The target, the addiction module toxin RelE: MNEKPYNIEIPDRLQKVFDKLKSRNISLHRAVMKKILQTAENPGIGKPMRNVLKGKRRVHIGHFVLFYTIEEDKHRVVFLKFLHHDDAYRMF

The starting binder, a 116-residue nanobody: QLQLVESGGGLVQAGGSMRLSCAASGSISGYMIGWHRQAPGKQRELVAAILARFTYYDDSVKGRFTISRDNTKNTVYLQMNSLKVEDTAVYYCARYNVRRDEWDYWGQGTQVTVSS

Modelled complex:
Amino acid sequence: MNEKPYNIEIPDRLQKVFDKLKSRNISLHRAVMKKILQTAENPGIGKPMRNVLKGKRRVHIGHFVLFYTIEEDKHRVVFLKFLHHDDAYRMF
Amino acid sequence: QLQLVESGGGLVQAGGSMRLSCAASGSISGYMIGWHRQAPGKQRELVAAILARFTYYDDSVKGRFTISRDNTKNTVYLQMNSLKVEDTAVYYCARYNVRRDEWDYWGQGTQVTVSS
């Protein structure tokens, strides 16, 4: 695809989670980075969420889930949370 | 296609500082941009990369080099401090193509020469 990738927004709290991965699990850190790139190129790759999370999407990275939303008017993907699969479903 | 142009290279004495610029022909917000270098007789190597707020540094430059970006100017910078003779190289910027797992959109390069 030759479309311009979406702008990327990562809140400070989430970035701190990713920064810790760099020292603790470099392979997961790289996988998160690559998935963020893929999502920015095509935000439709994540599955839509339902009910109270309507309007949000998710992608899987190993045993973890990365949640995000798309702001089409700003051509932007906003990443929200990065949780282990077991934790991600605890509140749904 | 996004075009990248490097500038800011030149001659500097060991221990000195220099800032390189990678100017893009359009928005860089969704791209991963990397600085690479190629010393005479050696293979091109990744030095630093930036995607949004993610940064990567080769071990040989950690603590001395800082990669940053200014989205309003569509420019990525490489601040190089405490320069060593071994940092002498042609420096290139490129975009990471995640689908092909390779770098593309290579610039023409800017020469950095560190004299003792």

The site on RelE combined a short strand at N7 and I8, its flanking loops, and a helical surface where M33 and L37 lay among charged residues such as K34 and E41. The nanobody set CDR1 beside the strand, CDR2 against target I10, D12 and M33, and CDR3 along the helix from K34 to E41. Numbering is sequential along each chain, with no antibody scheme. Nothing was measured in the lab: structures and outcomes alike came from computational predictions.

The first mutant, S29Q, helped predicted binding. The CDR1 serine had hydrogen-bonded to target N7. Glutamine still lay against N7, but its backbone now paired with that of target I8, while binder S27 took over the bond to N7. That closer fit to the strand probably explained the gain, and the edit was kept.

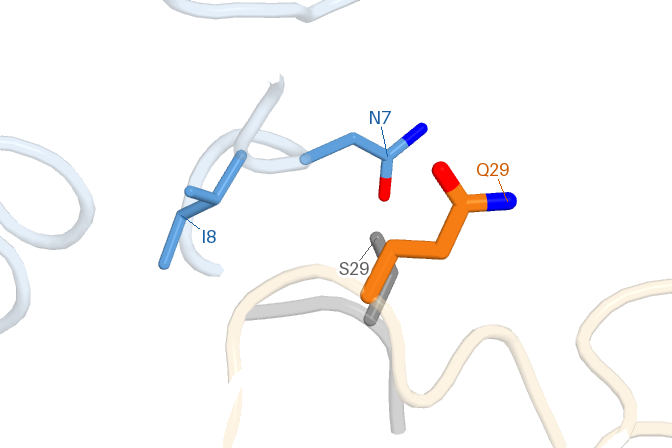
S29Q beside target N7 and I8, with the old side chain gray, the new one orange and target residues blue. Dashes in these pictures mark polar contacts in a single prediction; some don't hold up in repeat predictions, and the text doesn't count them.

The binder with V98L was expected to bind less avidly than the running best. Valine had rested on target K34, L37 and Q38, whereas leucine missed K34. Binder M32 also came off target L37, and binder R95 lost a salt bridge to target E41. Despite new CDR2 contacts with target I8, the longer side chain seemed to seat the nanobody less well.

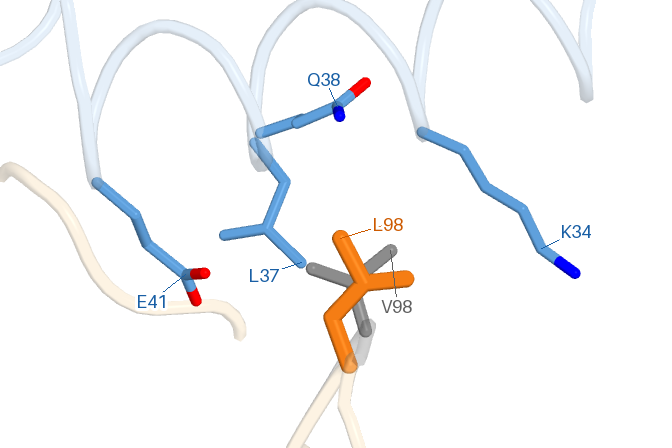
V98L with target K34, L37, Q38 and E41.

For Q29S+R53S+V98E, the computed verdict was a severely impaired binder. No reliable placement emerged. The edits undid the earlier gain, removed the arginine paired with target D12 and put a carboxylate where valine had covered target L37. Any of these could have contributed.

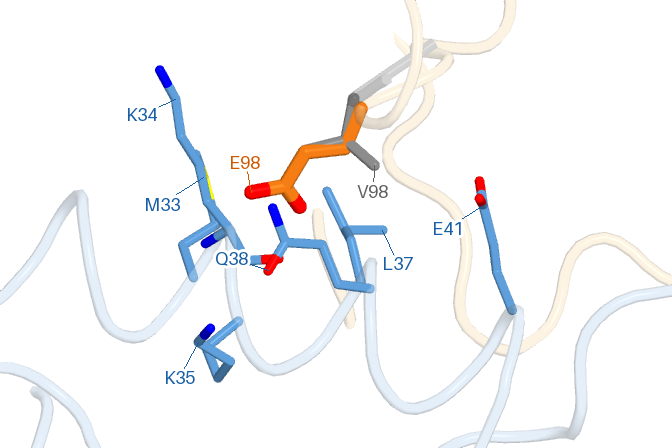
V98E, laid onto the earlier pose, near target K34, L37, Q38 and E41.

With M32L, predicted affinity fell sharply. Methionine had lain across target M33 and L37, and the mutant could not be docked with confidence. Leucine is just as greasy but shorter and branched, so this patch may have needed methionine's reach and flexibility.

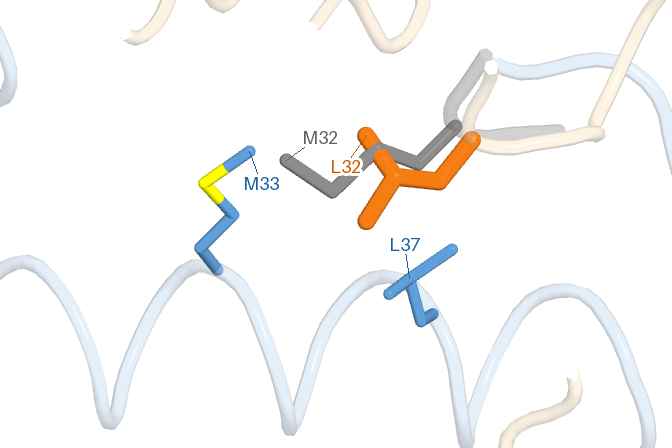
M32L opposite target M33 and L37.

Next came Q29H+R53S+D101Y, which badly hurt modelled binding. Binder Q29 had paired with the target strand and R53 with target D12, while binder D101 only grazed target K34. The mutant's position was uncertain, and the loss could not be assigned to any single edit.

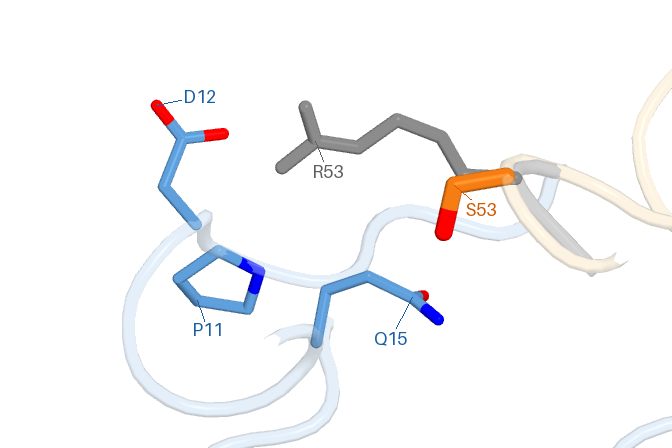
R53S, superposed on the earlier pose, with target P11, D12 and Q15.

The F54Y mutant was predicted to bind far less avidly than the running best. The CDR2 phenylalanine had nestled among target I10, F18, H29 and I36. There was no trustworthy complex to inspect, but a hydroxyl on the ring's tip might have found neither room nor a partner in that largely apolar recess.

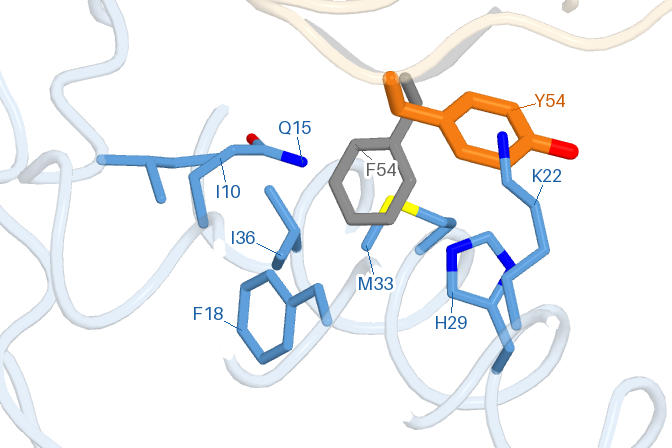
F54Y among target I10, F18, H29, M33 and I36.

F54R was likewise judged, by prediction, a much poorer binder. It gave up the ring's contacts and had no well-defined pose. Arginine would presumably have carried a charge toward the same hydrophobic residues, where shedding its water is costly.

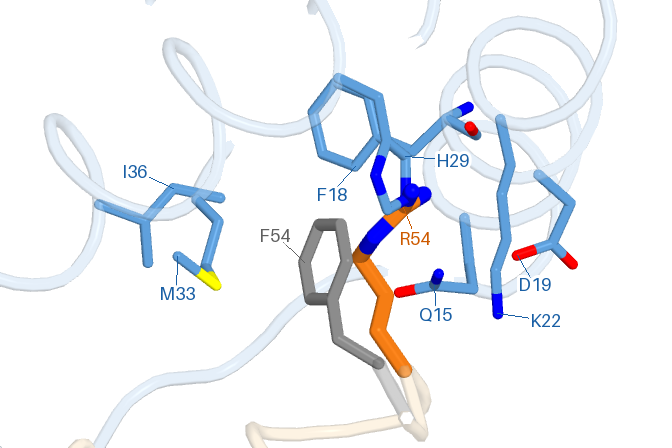
F54R, placed on the earlier pose, near target Q15, F18, H29 and I36.

With F54G, computed affinity dropped steeply. Again the binding geometry was unresolved. Glycine offered nothing in place of the ring and may also have loosened CDR2.

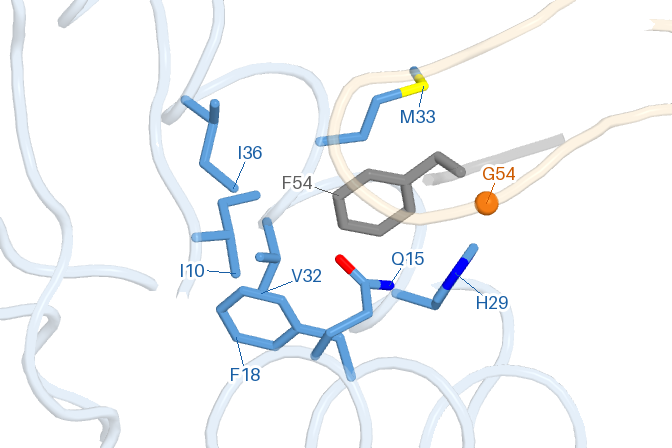
F54G, overlaid on the earlier pose, with target I10, F18, H29 and I36.

G30V did great harm to predicted binding. The glycine had skimmed target P5 through I8, as well as L37 and A40. Valine pressed on target P5 and N7, but binder S27 and Q29 lost their hydrogen bonds to the strand, and binder M32 left target L37. A side chain here apparently wedged CDR1 out of place, and new contacts along the target helix did not compensate.

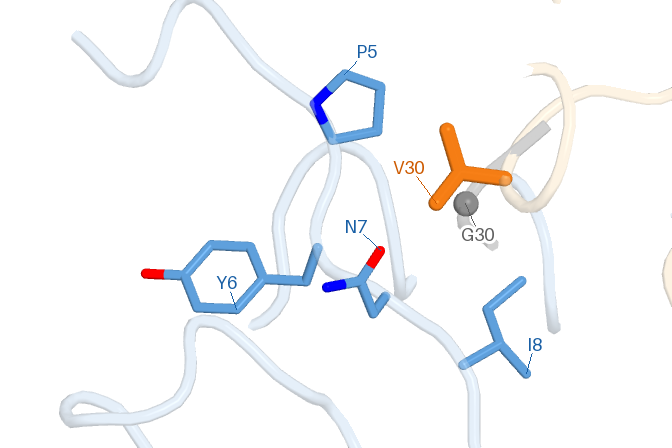
G30V against target P5, Y6, N7 and I8.

The binder with S27L was expected to hold RelE much more weakly than the running best. Leucine could not supply serine's hydrogen bond to target N7, and no convincing complex formed. A small polar group probably suited that amide better than a bulky hydrocarbon.

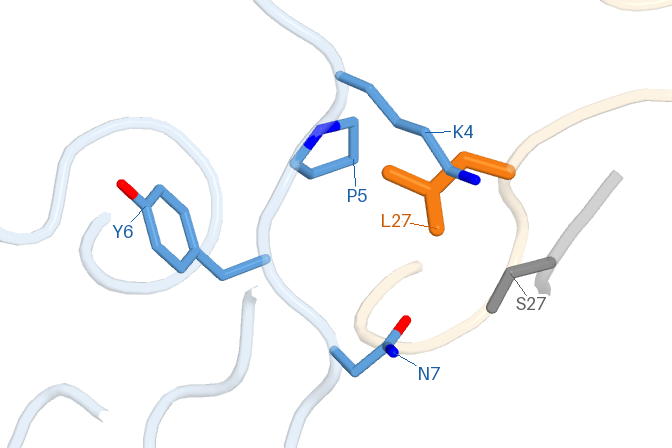
S27L, laid onto the earlier pose, beside target K4, P5, Y6 and N7.

For R95N, the predicted verdict was an improved binder. Arginine had formed a salt bridge with target E41, whereas asparagine made no persistent contact with the target, so the contacts did not explain the gain. R95N joined S29Q in the running best.

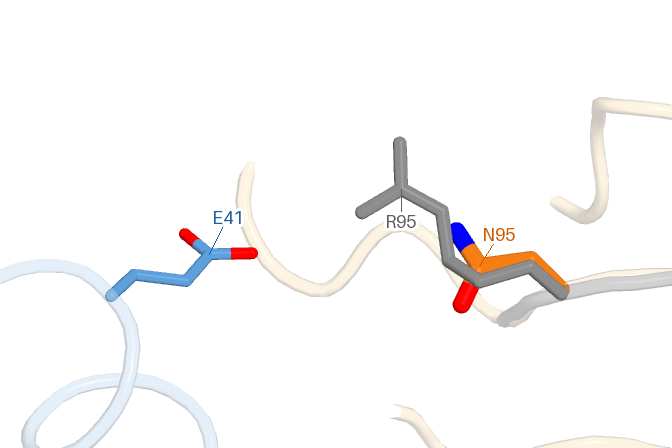
R95N and target E41.

With Q29D, modelled affinity fell. Aspartate still touched target N7 and hydrogen-bonded to the backbone of target I8, but the bond no longer ran between the two main chains. This suggested that the backbone pairing itself mattered.

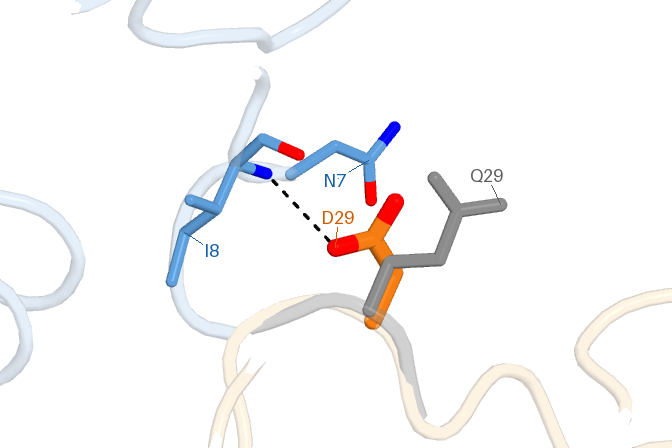
Q29D alongside target N7 and I8.

L51F hurt predicted binding. Leucine had leaned on target L37, and phenylalanine reached target I8, M33 and I36 as well, yet binder Q29 lost its backbone bond to I8. The added bulk seemed to buy hydrophobic contact at the expense of the strand pairing.

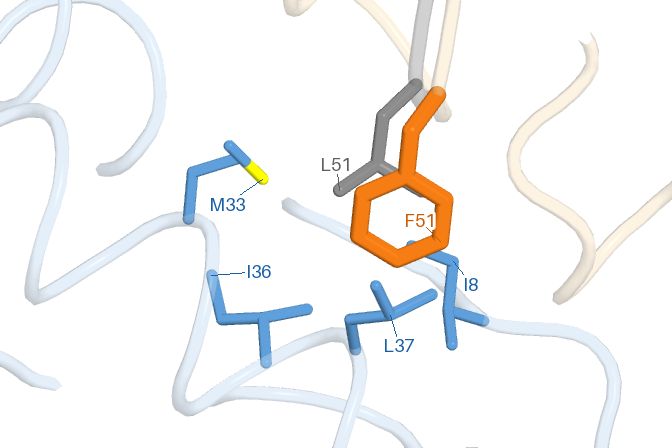
L51F facing target I8, M33, I36 and L37.

The F54T mutant was predicted to bind more avidly than the running best. Threonine surrendered the ring's contacts except that with target M33, but hydrogen-bonded to target Q15, and binder Y56 now settled against target H29 and bonded to it. Threonine may have allowed a different, more polar arrangement for which tyrosine and arginine were too large and glycine lacked a hydroxyl. The edit was carried forward.

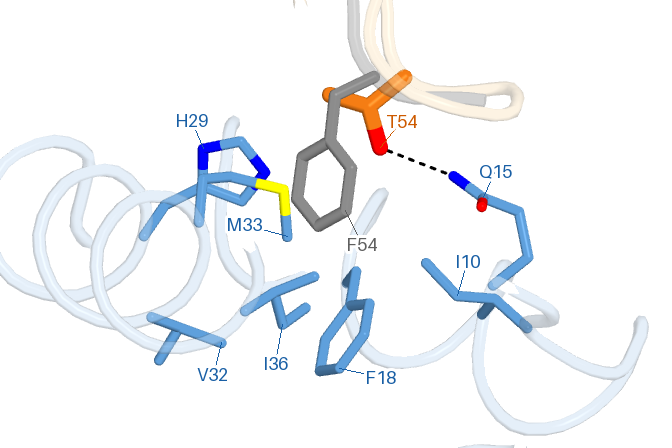
F54T among target I10, Q15, F18, H29 and M33.

For Q29F+Y31R+T55Q, the computed verdict was a better binder. Binder F29 preserved the backbone pairing with target I8, and Q55 the backbone bond to target K22. Binder R31 lay on target P5 as tyrosine had, and added a hydrogen bond to the backbone of target E3, while binder T54 slipped off target M33. The new bond was a plausible contributor, but no edit was tested alone. All three were kept.

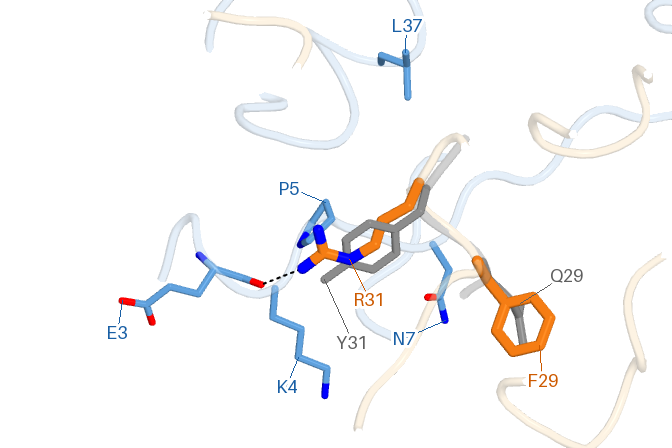
Y31R and Q29F with target E3, K4, P5, N7 and L37.

With F29T, expected affinity declined. Threonine gained a hydrogen bond to target N7 but lacked the main-chain pairing with target I8, much like the original serine. Short polar side chains here appeared to make their own bonds at the backbone's expense.

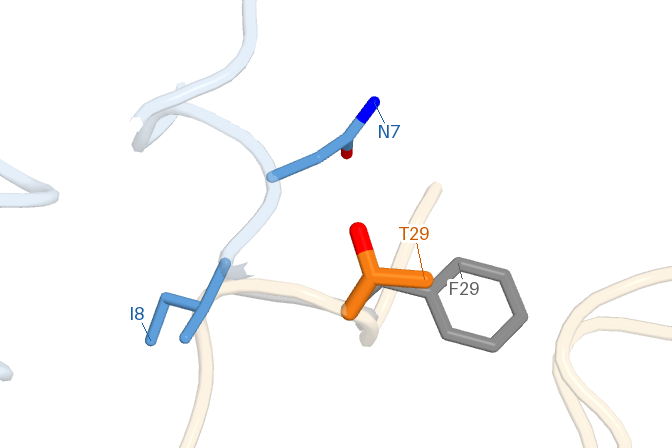
F29T next to target N7 and I8.

L51W severely damaged predicted binding. Leucine had fitted against target M33 and L37, and the tryptophan mutant found no dependable orientation. Together with the milder loss for phenylalanine, this pointed to a size limit.

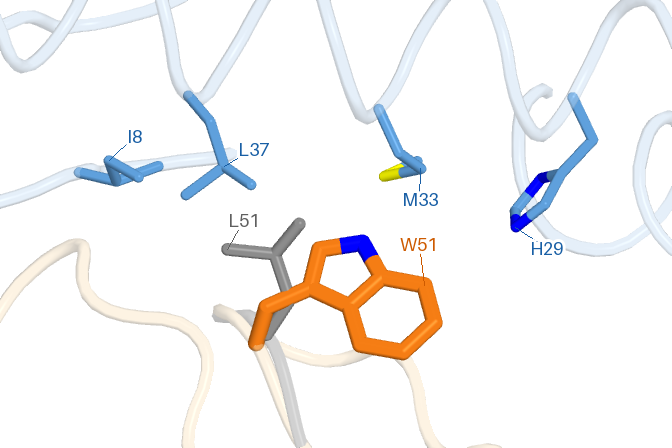
L51W, set on the earlier pose, with target I8, H29, M33 and L37.

The binder with G30N+R53G+V98I was expected to bind far less avidly than the running best. These edits added a side chain at the close-fitting glycine, removed the salt bridge to target D12 and enlarged the valine on the target helix. The complex was too uncertain to read, and their effects could not be separated.

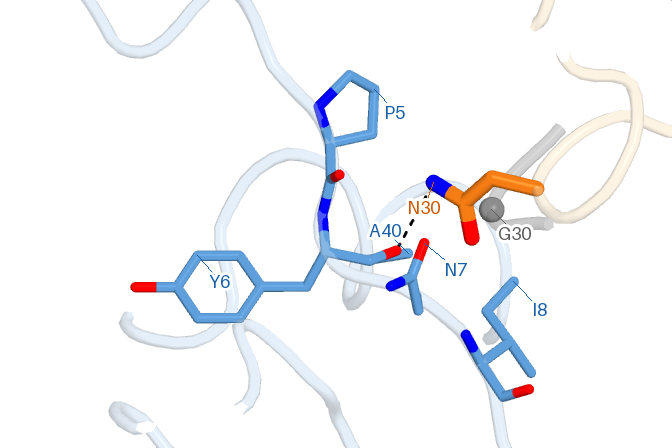
G30N near target P5, Y6, N7, I8 and A40.

For R53M, the prediction was a greatly impaired binder. Arginine had formed the salt bridge with target D12, hydrogen-bonded to the backbone of target I10 and lain against target Q15. Methionine kept much of the length but gave no credible pose, implying that the charged, hydrogen-bonding tip was what counted.

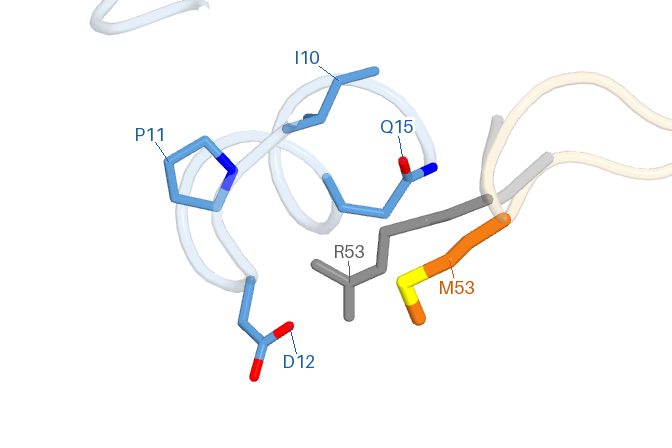
R53M beside target I10, P11, D12 and Q15.

The overall best was therefore S29F+Y31R+F54T+T55Q+R95N relative to the start. It had a confidently modelled interface and was predicted to bind far better than the starting nanobody.

Its sequence: QLQLVESGGGLVQAGGSMRLSCAASGSIFGRMIGWHRQAPGKQRELVAAILARTQYYDDSVKGRFTISRDNTKNTVYLQMNSLKVEDTAVYYCANYNVRRDEWDYWGQGTQVTVSS

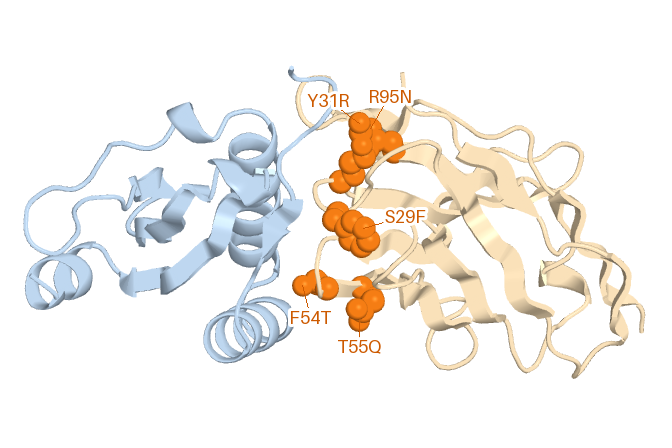
The final complex, with RelE pale blue, the nanobody pale orange and side chains that differ from the start as orange spheres.

Against RelE, the predictions favored a CDR1 that lay close along the target strand. That meant serine at binder position 27 to bond with target N7, glycine at 30, and glutamine or phenylalanine at 29, both of which allowed backbone pairing with target I8. Over the hydrophobic patch around target M33 and L37, they favored the aliphatic side chains of binder M32, L51 and V98. Binder Y96 on target L37 and R99 on target E41 completed that face, though neither was varied.

In CDR2, the predictions called for arginine at 53, facing target D12, and preferred threonine at 54, bonding to target Q15 while binder Y56 engaged target H29. Asparagine beat arginine at binder position 95 for no evident structural reason, and R31 and Q55 were supported only as part of a combination. The binder changes to avoid were leucine at 27, 32 or 98, short polar residues at 29, bulk at 30, aromatics at 51, loss of the arginine at 53, and tyrosine, arginine or glycine at 54. Extra contact brought no predicted benefit when it cost the pairing with the target strand.